# Antibody Fv replacements against the bacterial cell division protein ZapA

Target, ZapA: MEKKSIKVQIFGNEYSLKSDASEDHVYRVAQYVDDKFRRLSEKTHVNSEIKIAVLAALNIADELFRLKAKYDELKQQIEEESRQLNAKIDALTGQALN

Starting Fv, with heavy (HC) and light (LC) chains each numbered sequentially: VH: QVQLQQSDAELVKPGASVKISCKASGYTFTMYSMHWVKQKPEQGLEWIGYIHPDDGETKYNEKFKGKATLTADKSSSTAYMQLNSLTSEDSAVYFCKMYYFAYWGQGTTLTVSS VL: DIVMTQSQKFMSTSLGNRVSVTCKASQNVKKALAWFQQKPGQSPKTLIYSASSRYSGVPDRFTGSGSGTDFTLTINNVQSEDLAEYFCQQLLGYPFTFGGGTKLEIK

Folding the sequences together gives this model.
């Protein structure tokens, strides 16, 4: 995939990003990050841009870990339900005779 | 493709309330703030505020506190703006938009007539 | 509030000419400035963000420049479809204020 240089603005600062993702995707990610910075700045009353960036990174990392945990939990649930369904089908059809 | 579809034009009497809707499609509604903008004929644009649909957090331009109430419905991917105690000064076209990039609704014309 | 001023309310030009629309902020907004085009009866359309970056699909005859308090939208080789009103908006601090607009007429 060819990487393109895309300019975005996050919390008053301009960045040039190289990405093989679509421009729309890159703009959406930048908007999400910018929104995080602004909301954290308002909630915490912290004035340091570096501290706000660390808080935003921690917040995003926490969201990622929670999503991963929910994904793993859902995956395990689907696998368990599949095993239980297969066992019921086997019992009803006598698949052990095949 | 992102689309913001707003409700139809409204003709209302002074003192009434109105609720303008903005239905979003083509993106994850809960990931981004939804902003509202007022445009009076032959005048500039005014930023009203935003709502973040994930938790309902709002921020208002001080000028519109008490006038506008922003809400969102995650299940229908629809943002709402209620305008209360309408006067002729509230007659305008109202837009919803995504903050950062130029996805604007088509606008909703509100006419408050005595 | 950060006041955005577009000193020219109306501008008139001929096809093919170059026109410059100016926008001044009452305080430093860095490069957090967008330019919008609004044709009669339509929603605004983003032309420029971050003061100088063209939004996807915008012709390269539109250029933005400036930082801090003084910003310019330049339209080179003006076309008939450029008949519109042009607004600036600062995106640094709440409330996100707009300039008063500049109406471009084409002879």

All structures and binding effects here came from computation, not measurement.

## Mutant 1: HC Phe101Tyr

HC Phe101, in CDR-H3, rested against target Tyr27. The predicted binding outlook for Phe101Tyr was neutral, so the parent sequence stayed. The tyrosine leaned on target Gln31 instead, apparently trading one contact for a comparable one.

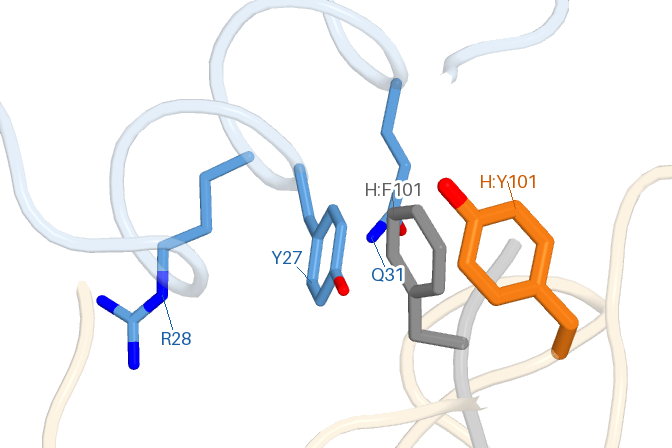
HC Phe101Tyr (old side chain gray, new orange) with target Tyr27, Arg28 and Gln31 (blue). In every panel, a dashed line is a polar contact in that particular model; some don't hold up in repeat predictions, and the text doesn't count them.

## Mutant 2: HC Tyr99Lys and HC Phe101Leu

In CDR-H3, Tyr99 lay against target Arg38 and hydrogen-bonded to it, while Phe101 touched target Tyr27. With the parent sequence as the baseline, the pair left predicted affinity about level and was not kept. Leu101 preserved the Tyr27 contact. Lys99 formed a salt bridge with target Asp34, possibly offset by repulsion from Arg38.

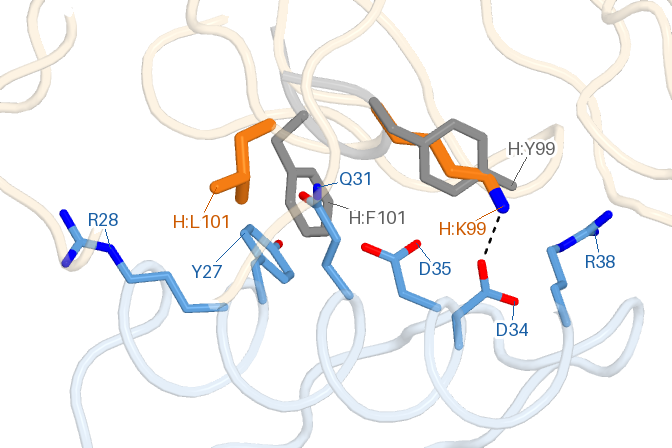
HC Tyr99Lys and Phe101Leu with target Tyr27, Asp34 and Arg38.

## Mutant 3: HC Tyr100Ile and LC Leu91Asp

HC Tyr100 touched target Gln9 and Gln31 and hydrogen-bonded to the Gln9 backbone. In CDR-L3, the LC Leu91 backbone bonded to target Arg38. Placed in the parent sequence, these replacements left modelled binding about where it was and were dropped. Ile100 gave up Gln9 but held Gln31, while Asp91 kept the Arg38 bond and added one to Gln9, perhaps compensating.

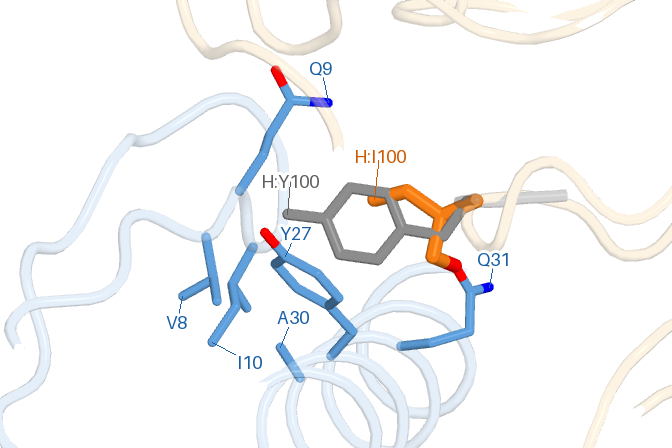
HC Tyr100Ile with target Gln9, Tyr27 and Gln31.

## Mutant 4: HC Tyr27Asn and LC Tyr55Phe

HC Tyr27 (CDR-H1) only grazed target Arg28, as LC Tyr55 (CDR-L2) did target Tyr27. In our calculations, the pair was predicted to leave binding essentially unchanged, and it was set aside. Phe55 settled against target Tyr27, but Asn27 made no lasting contact and HC Gly26 lost its backbone bond to Arg28.

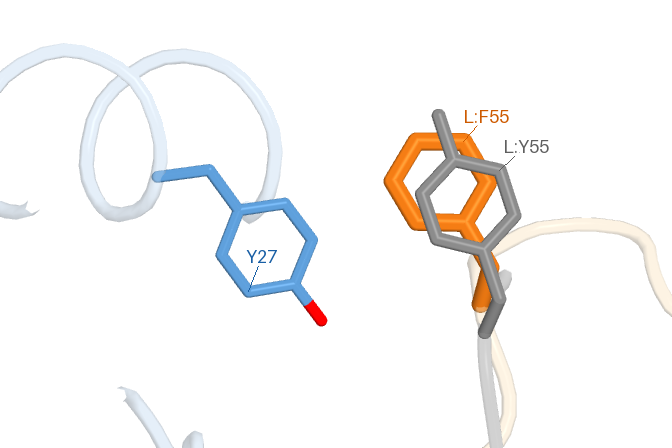
LC Tyr55Phe with target Tyr27.

## Mutant 5: HC Tyr50Lys

HC Tyr50, in CDR-H2, had no persistent contact with the target. In terms of predicted binding, Tyr50Lys made the Fv superior to the parent sequence and was carried forward. Lys50 took over the salt bridge to target Glu42 from HC Lys59, and hydrogen bonds appeared from HC Ser33 to target Asp35 and LC Ser50 to target Glu14. A positive charge probably suited this position facing acidic residues.

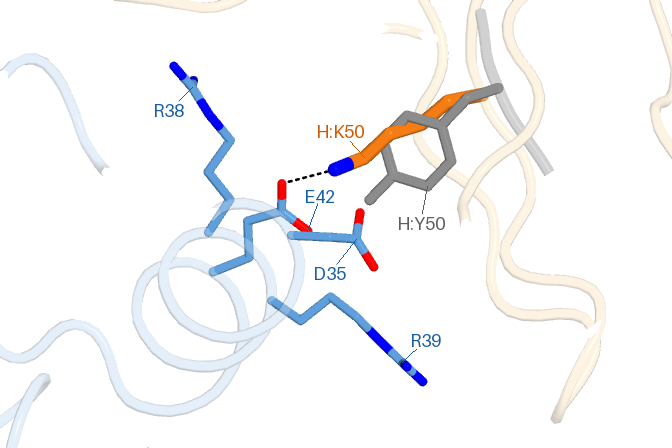
HC Tyr50Lys with target Asp35, Arg38 and Glu42.

## Mutant 6: LC Leu91Asn

LC Leu91 reached target Arg38 through a backbone hydrogen bond. Set against the parent sequence, the Leu91Asn variant was a stronger predicted binder and became the new parent. Asn91 made the same bond, so the contacts did not explain the gain.

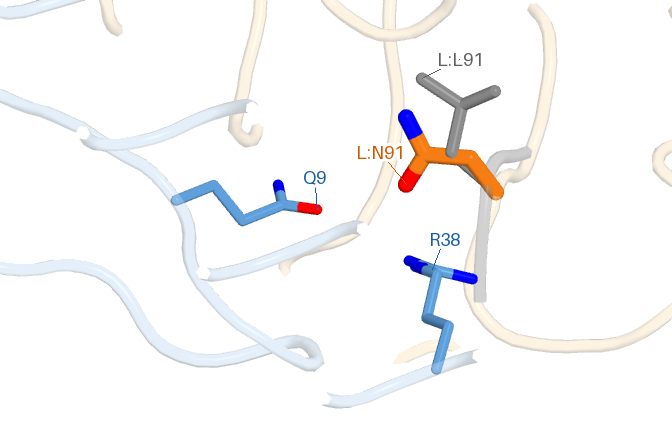
LC Leu91Asn with target Gln9 and Arg38.

## Mutant 7: HC Tyr99Phe and LC Ala32Asn

HC Tyr99 packed and hydrogen-bonded against target Arg38, and its backbone bonded to target Gln31. LC Ala32, in CDR-L1, brushed target Gln9. The computed binding outlook was positive, and both replacements joined the parent sequence.

Phe99 retained only the Gln31 bond. Asn32 fitted against target Gln9 and Gly12, hydrogen-bonding to Gln9 and the Gly12 backbone. LC Lys30 gained bonds to target Gly12 and Asn13, and LC Asn91 to Gln9. This polar network plausibly helped, although neither replacement was tested alone.

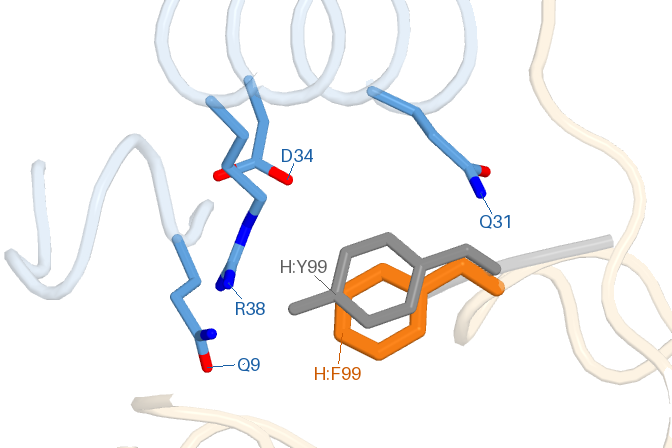
HC Tyr99Phe with target Gln31, Asp34 and Arg38.

## Mutant 8: HC Tyr32Phe and LC Asn91Asp

HC Tyr32, in CDR-H1, lay against target Arg28, Gln31 and Tyr32 and hydrogen-bonded to the Arg28 backbone. LC Asn91 bonded to target Gln9 and Arg38. Relative to the parent sequence, the pair lowered predicted affinity and was discarded. Phe32 kept the packing but lacked the bonding hydroxyl, and Asp91 lost Gln9. Either loss could have contributed.

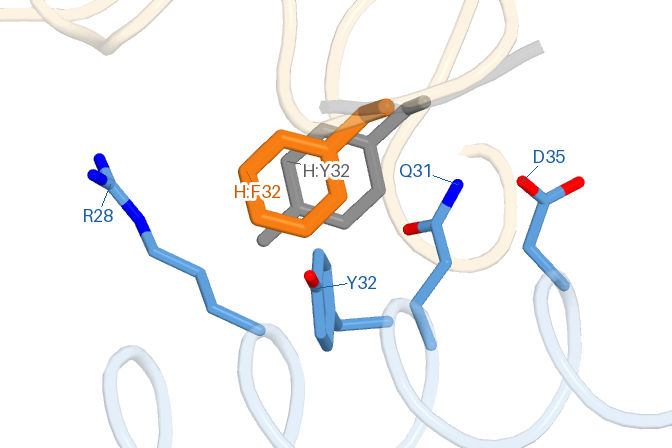
HC Tyr32Phe with target Arg28, Gln31 and Tyr32.

## Mutant 9: HC Tyr32Phe and LC Gly93Ser

The HC Tyr32 replacement was now paired with one at LC Gly93, a CDR-L3 residue with no stable target contact. Introduced into the parent sequence, they hardly shifted modelled binding and were not retained. Phe32 again lost its hydrogen bond, Ser93 skimmed target Arg38, and HC Lys50 gained a salt bridge to target Asp35. This pointed toward Asp91 as the liability in mutant 8, unless Ser93 masked a cost of Phe32.

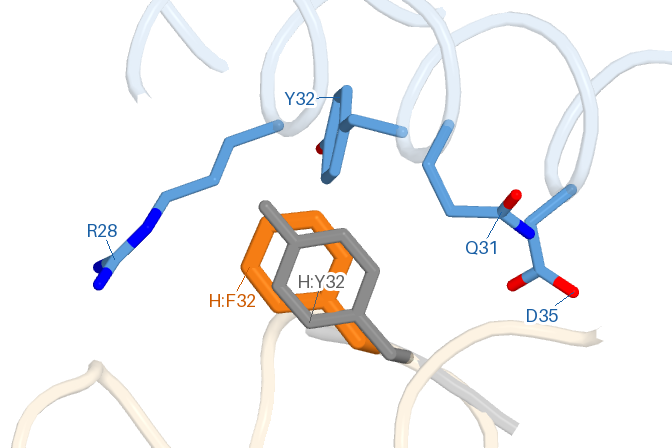
HC Tyr32Phe with target Arg28, Tyr32 and Asp35.

## Mutant 10: LC Tyr49Ser

The framework residue LC Tyr49 packed against target Tyr27 and hydrogen-bonded to it and to the target Lys7 backbone. Our calculations predicted that Tyr49Ser would greatly weaken binding, and the parent sequence stood. Serine, probably too short to reach, lost all these contacts. The bonds from LC Lys30 to target Gly12 and Asn13 also disappeared.

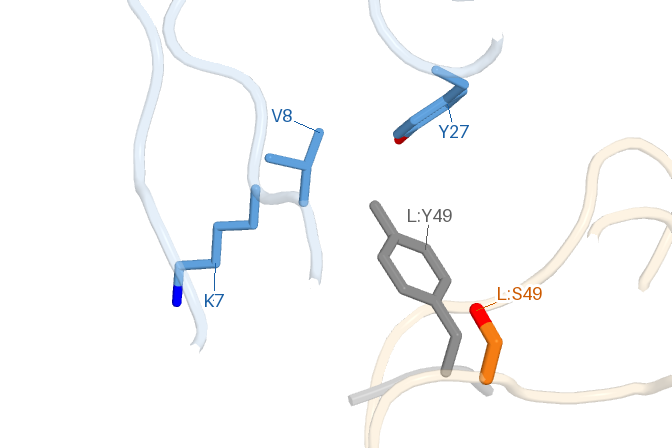
LC Tyr49Ser with target Lys7, Val8 and Tyr27.

## Mutant 11: LC Leu92Asp

The backbone of LC Leu92, in CDR-L3, hydrogen-bonded to target Arg38. For binding the target, Leu92Asp was expected to make the Fv inferior to the parent sequence, so leucine stayed. Asp92 formed no salt bridge with Arg38 and lost the backbone bond, while HC Tyr100 let go of target Gln9. The acid may have unsettled the loop.

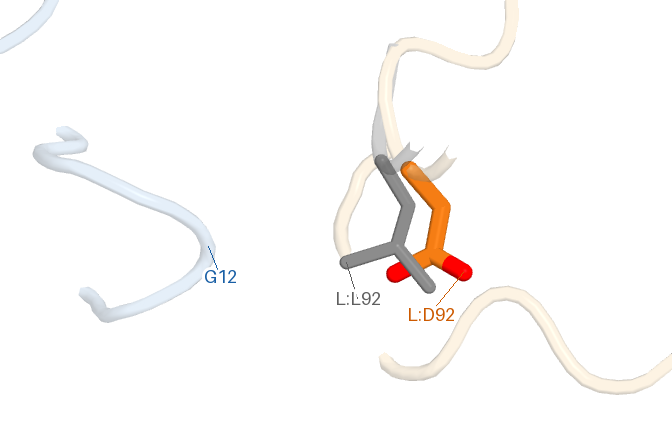
LC Leu92Asp with target Gly12.

## Mutant 12: HC Tyr27Lys and HC Tyr100Leu

HC Tyr27 had marginal contact with target Arg28, and HC Tyr100 touched target Gln9 and bonded to its backbone. Compared with the parent sequence, this variant was a roughly equivalent predicted binder and was not adopted. Lys27 did not engage the target. Leu100 exchanged Gln9 for packing against target Gln31 and Arg38 and a backbone bond to Gln31, seemingly an even trade.

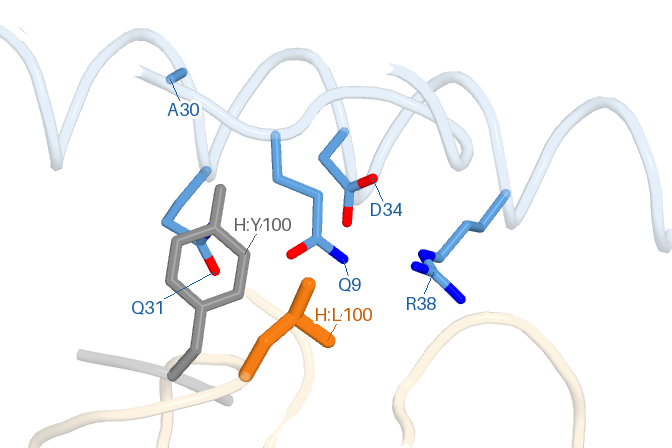
HC Tyr100Leu with target Gln9, Gln31 and Arg38.

## Mutant 13: HC Glu57Tyr

HC Glu57, in CDR-H2, formed salt bridges with target Arg39 and Lys43. The modelled binding outlook for Glu57Tyr was neutral, leaving the parent sequence in place. The ring spread across target Arg39, Glu42 and Lys43 and hydrogen-bonded to Glu42. That packing, with a salt bridge from HC Asp54 to Arg39, may have made up for the lost charge.

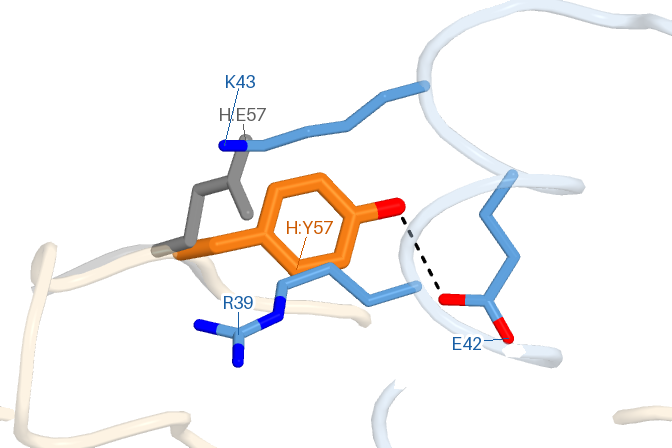
HC Glu57Tyr with target Arg39, Glu42 and Lys43.

## Mutant 14: HC Ser33Arg

HC Ser33, in CDR-H1, hydrogen-bonded to target Asp35. Against the parent sequence, Ser33Arg sharply lowered predicted affinity and was rejected. Arg33 formed salt bridges with target Asp34 and Asp35 but came close to target Arg38, and HC Asp55, Glu57 and Phe99 lost contacts. Its bulk, perhaps with charge repulsion, probably outweighed the new bridges.

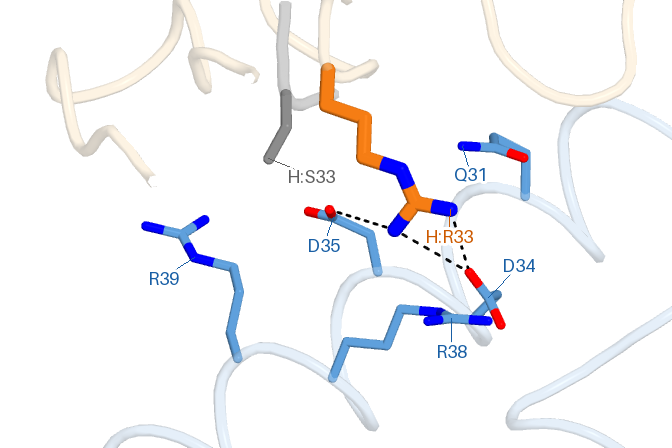
HC Ser33Arg with target Asp34, Asp35 and Arg38.

## Mutant 15: HC Tyr100Lys and LC Gly93Ser

HC Tyr100 still touched target Gln9 and bonded to its backbone, while LC Gly93 had no regular partner. Placed in the parent sequence, the pair shifted predicted binding favorably, and both were kept.

Lys100 preserved the Gln9 backbone bond, added hydrogen bonds to target Tyr27 and Gln31, and formed a salt bridge with target Asp34, despite nearby Arg38. Ser93 again only skimmed Arg38. The contacts suggested that the long, charged lysine mattered more, but no mutant isolated it.

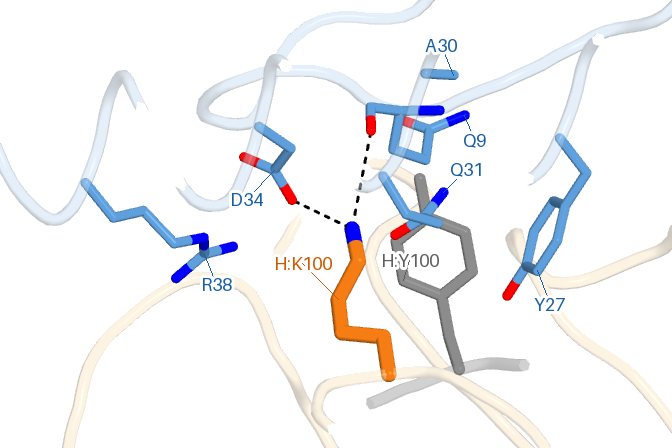
HC Tyr100Lys with target Gln9, Tyr27, Gln31, Asp34 and Arg38.

## Mutant 16: LC Tyr49Glu

LC Tyr49 now only packed against target Tyr27. In our calculations, Tyr49Glu was predicted to weaken binding severely, and it was not kept. Glutamate scarcely reached Tyr27 and formed no salt bridge with target Lys7. Together with the serine result, this suggested that the position needed the ring's packing.

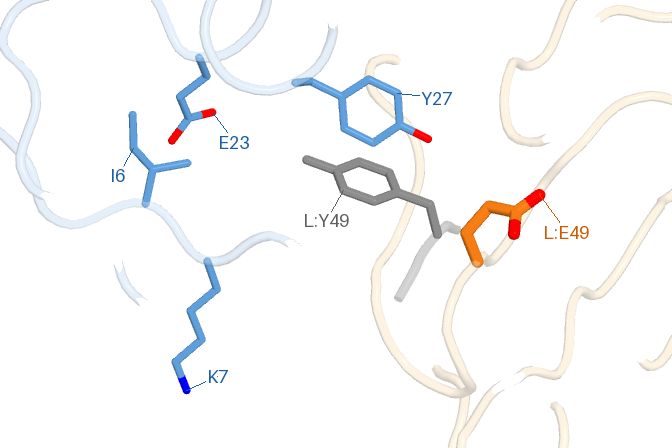
LC Tyr49Glu with target Lys7, Glu23 and Tyr27.

## What the predictions favored against ZapA

Mutant 15 was the best design, carrying HC Tyr50Lys, Tyr99Phe and Tyr100Lys with LC Ala32Asn, Leu91Asn and Gly93Ser. It was predicted to bind far better than the starting Fv, with moderate confidence in the modelled interface.

Final sequence: VH: QVQLQQSDAELVKPGASVKISCKASGYTFTMYSMHWVKQKPEQGLEWIGKIHPDDGETKYNEKFKGKATLTADKSSSTAYMQLNSLTSEDSAVYFCKMFKFAYWGQGTTLTVSS VL: DIVMTQSQKFMSTSLGNRVSVTCKASQNVKKNLAWFQQKPGQSPKTLIYSASSRYSGVPDRFTGSGSGTDFTLTINNVQSEDLAEYFCQQNLSYPFTFGGGTKLEIK

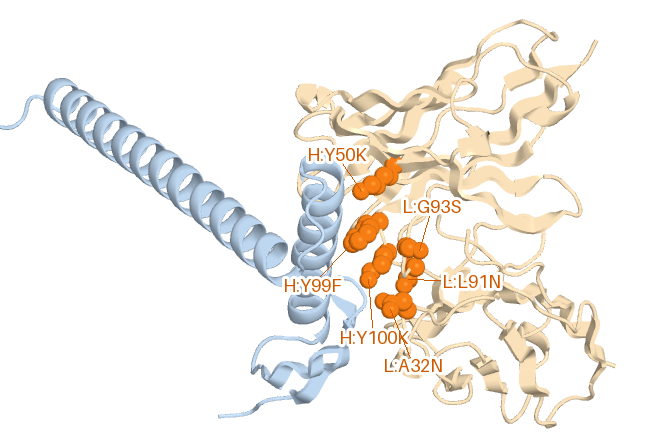
The final complex, with the target pale blue, the Fv pale orange and side chains differing from the start as orange spheres.

Along the target's helical face, the predictions favored an aromatic ring at LC 49 against Tyr27, a small polar residue at HC 33 against Asp35, and lysine at HC 50 against Glu42. The best design also placed HC Lys100 by target Asp34, and HC Asp54 and Asp55 by the basic patch of Arg39 and Lys43. Target Arg38 was held by the LC 91 and 92 backbones and by aromatic side chains, including HC Phe99. At the strand and loop around target Gln9 and Gly12, neutral amides at LC 32 and 91 appeared to fit. HC 27, 57 and 101 tolerated the replacements tried.

The predictions argued against serine or glutamate at LC 49, arginine at HC 33, aspartate at LC 92 and, less certainly, aspartate in place of LC Asn91. A new salt bridge seemed worthwhile only where the side chain fitted the available space.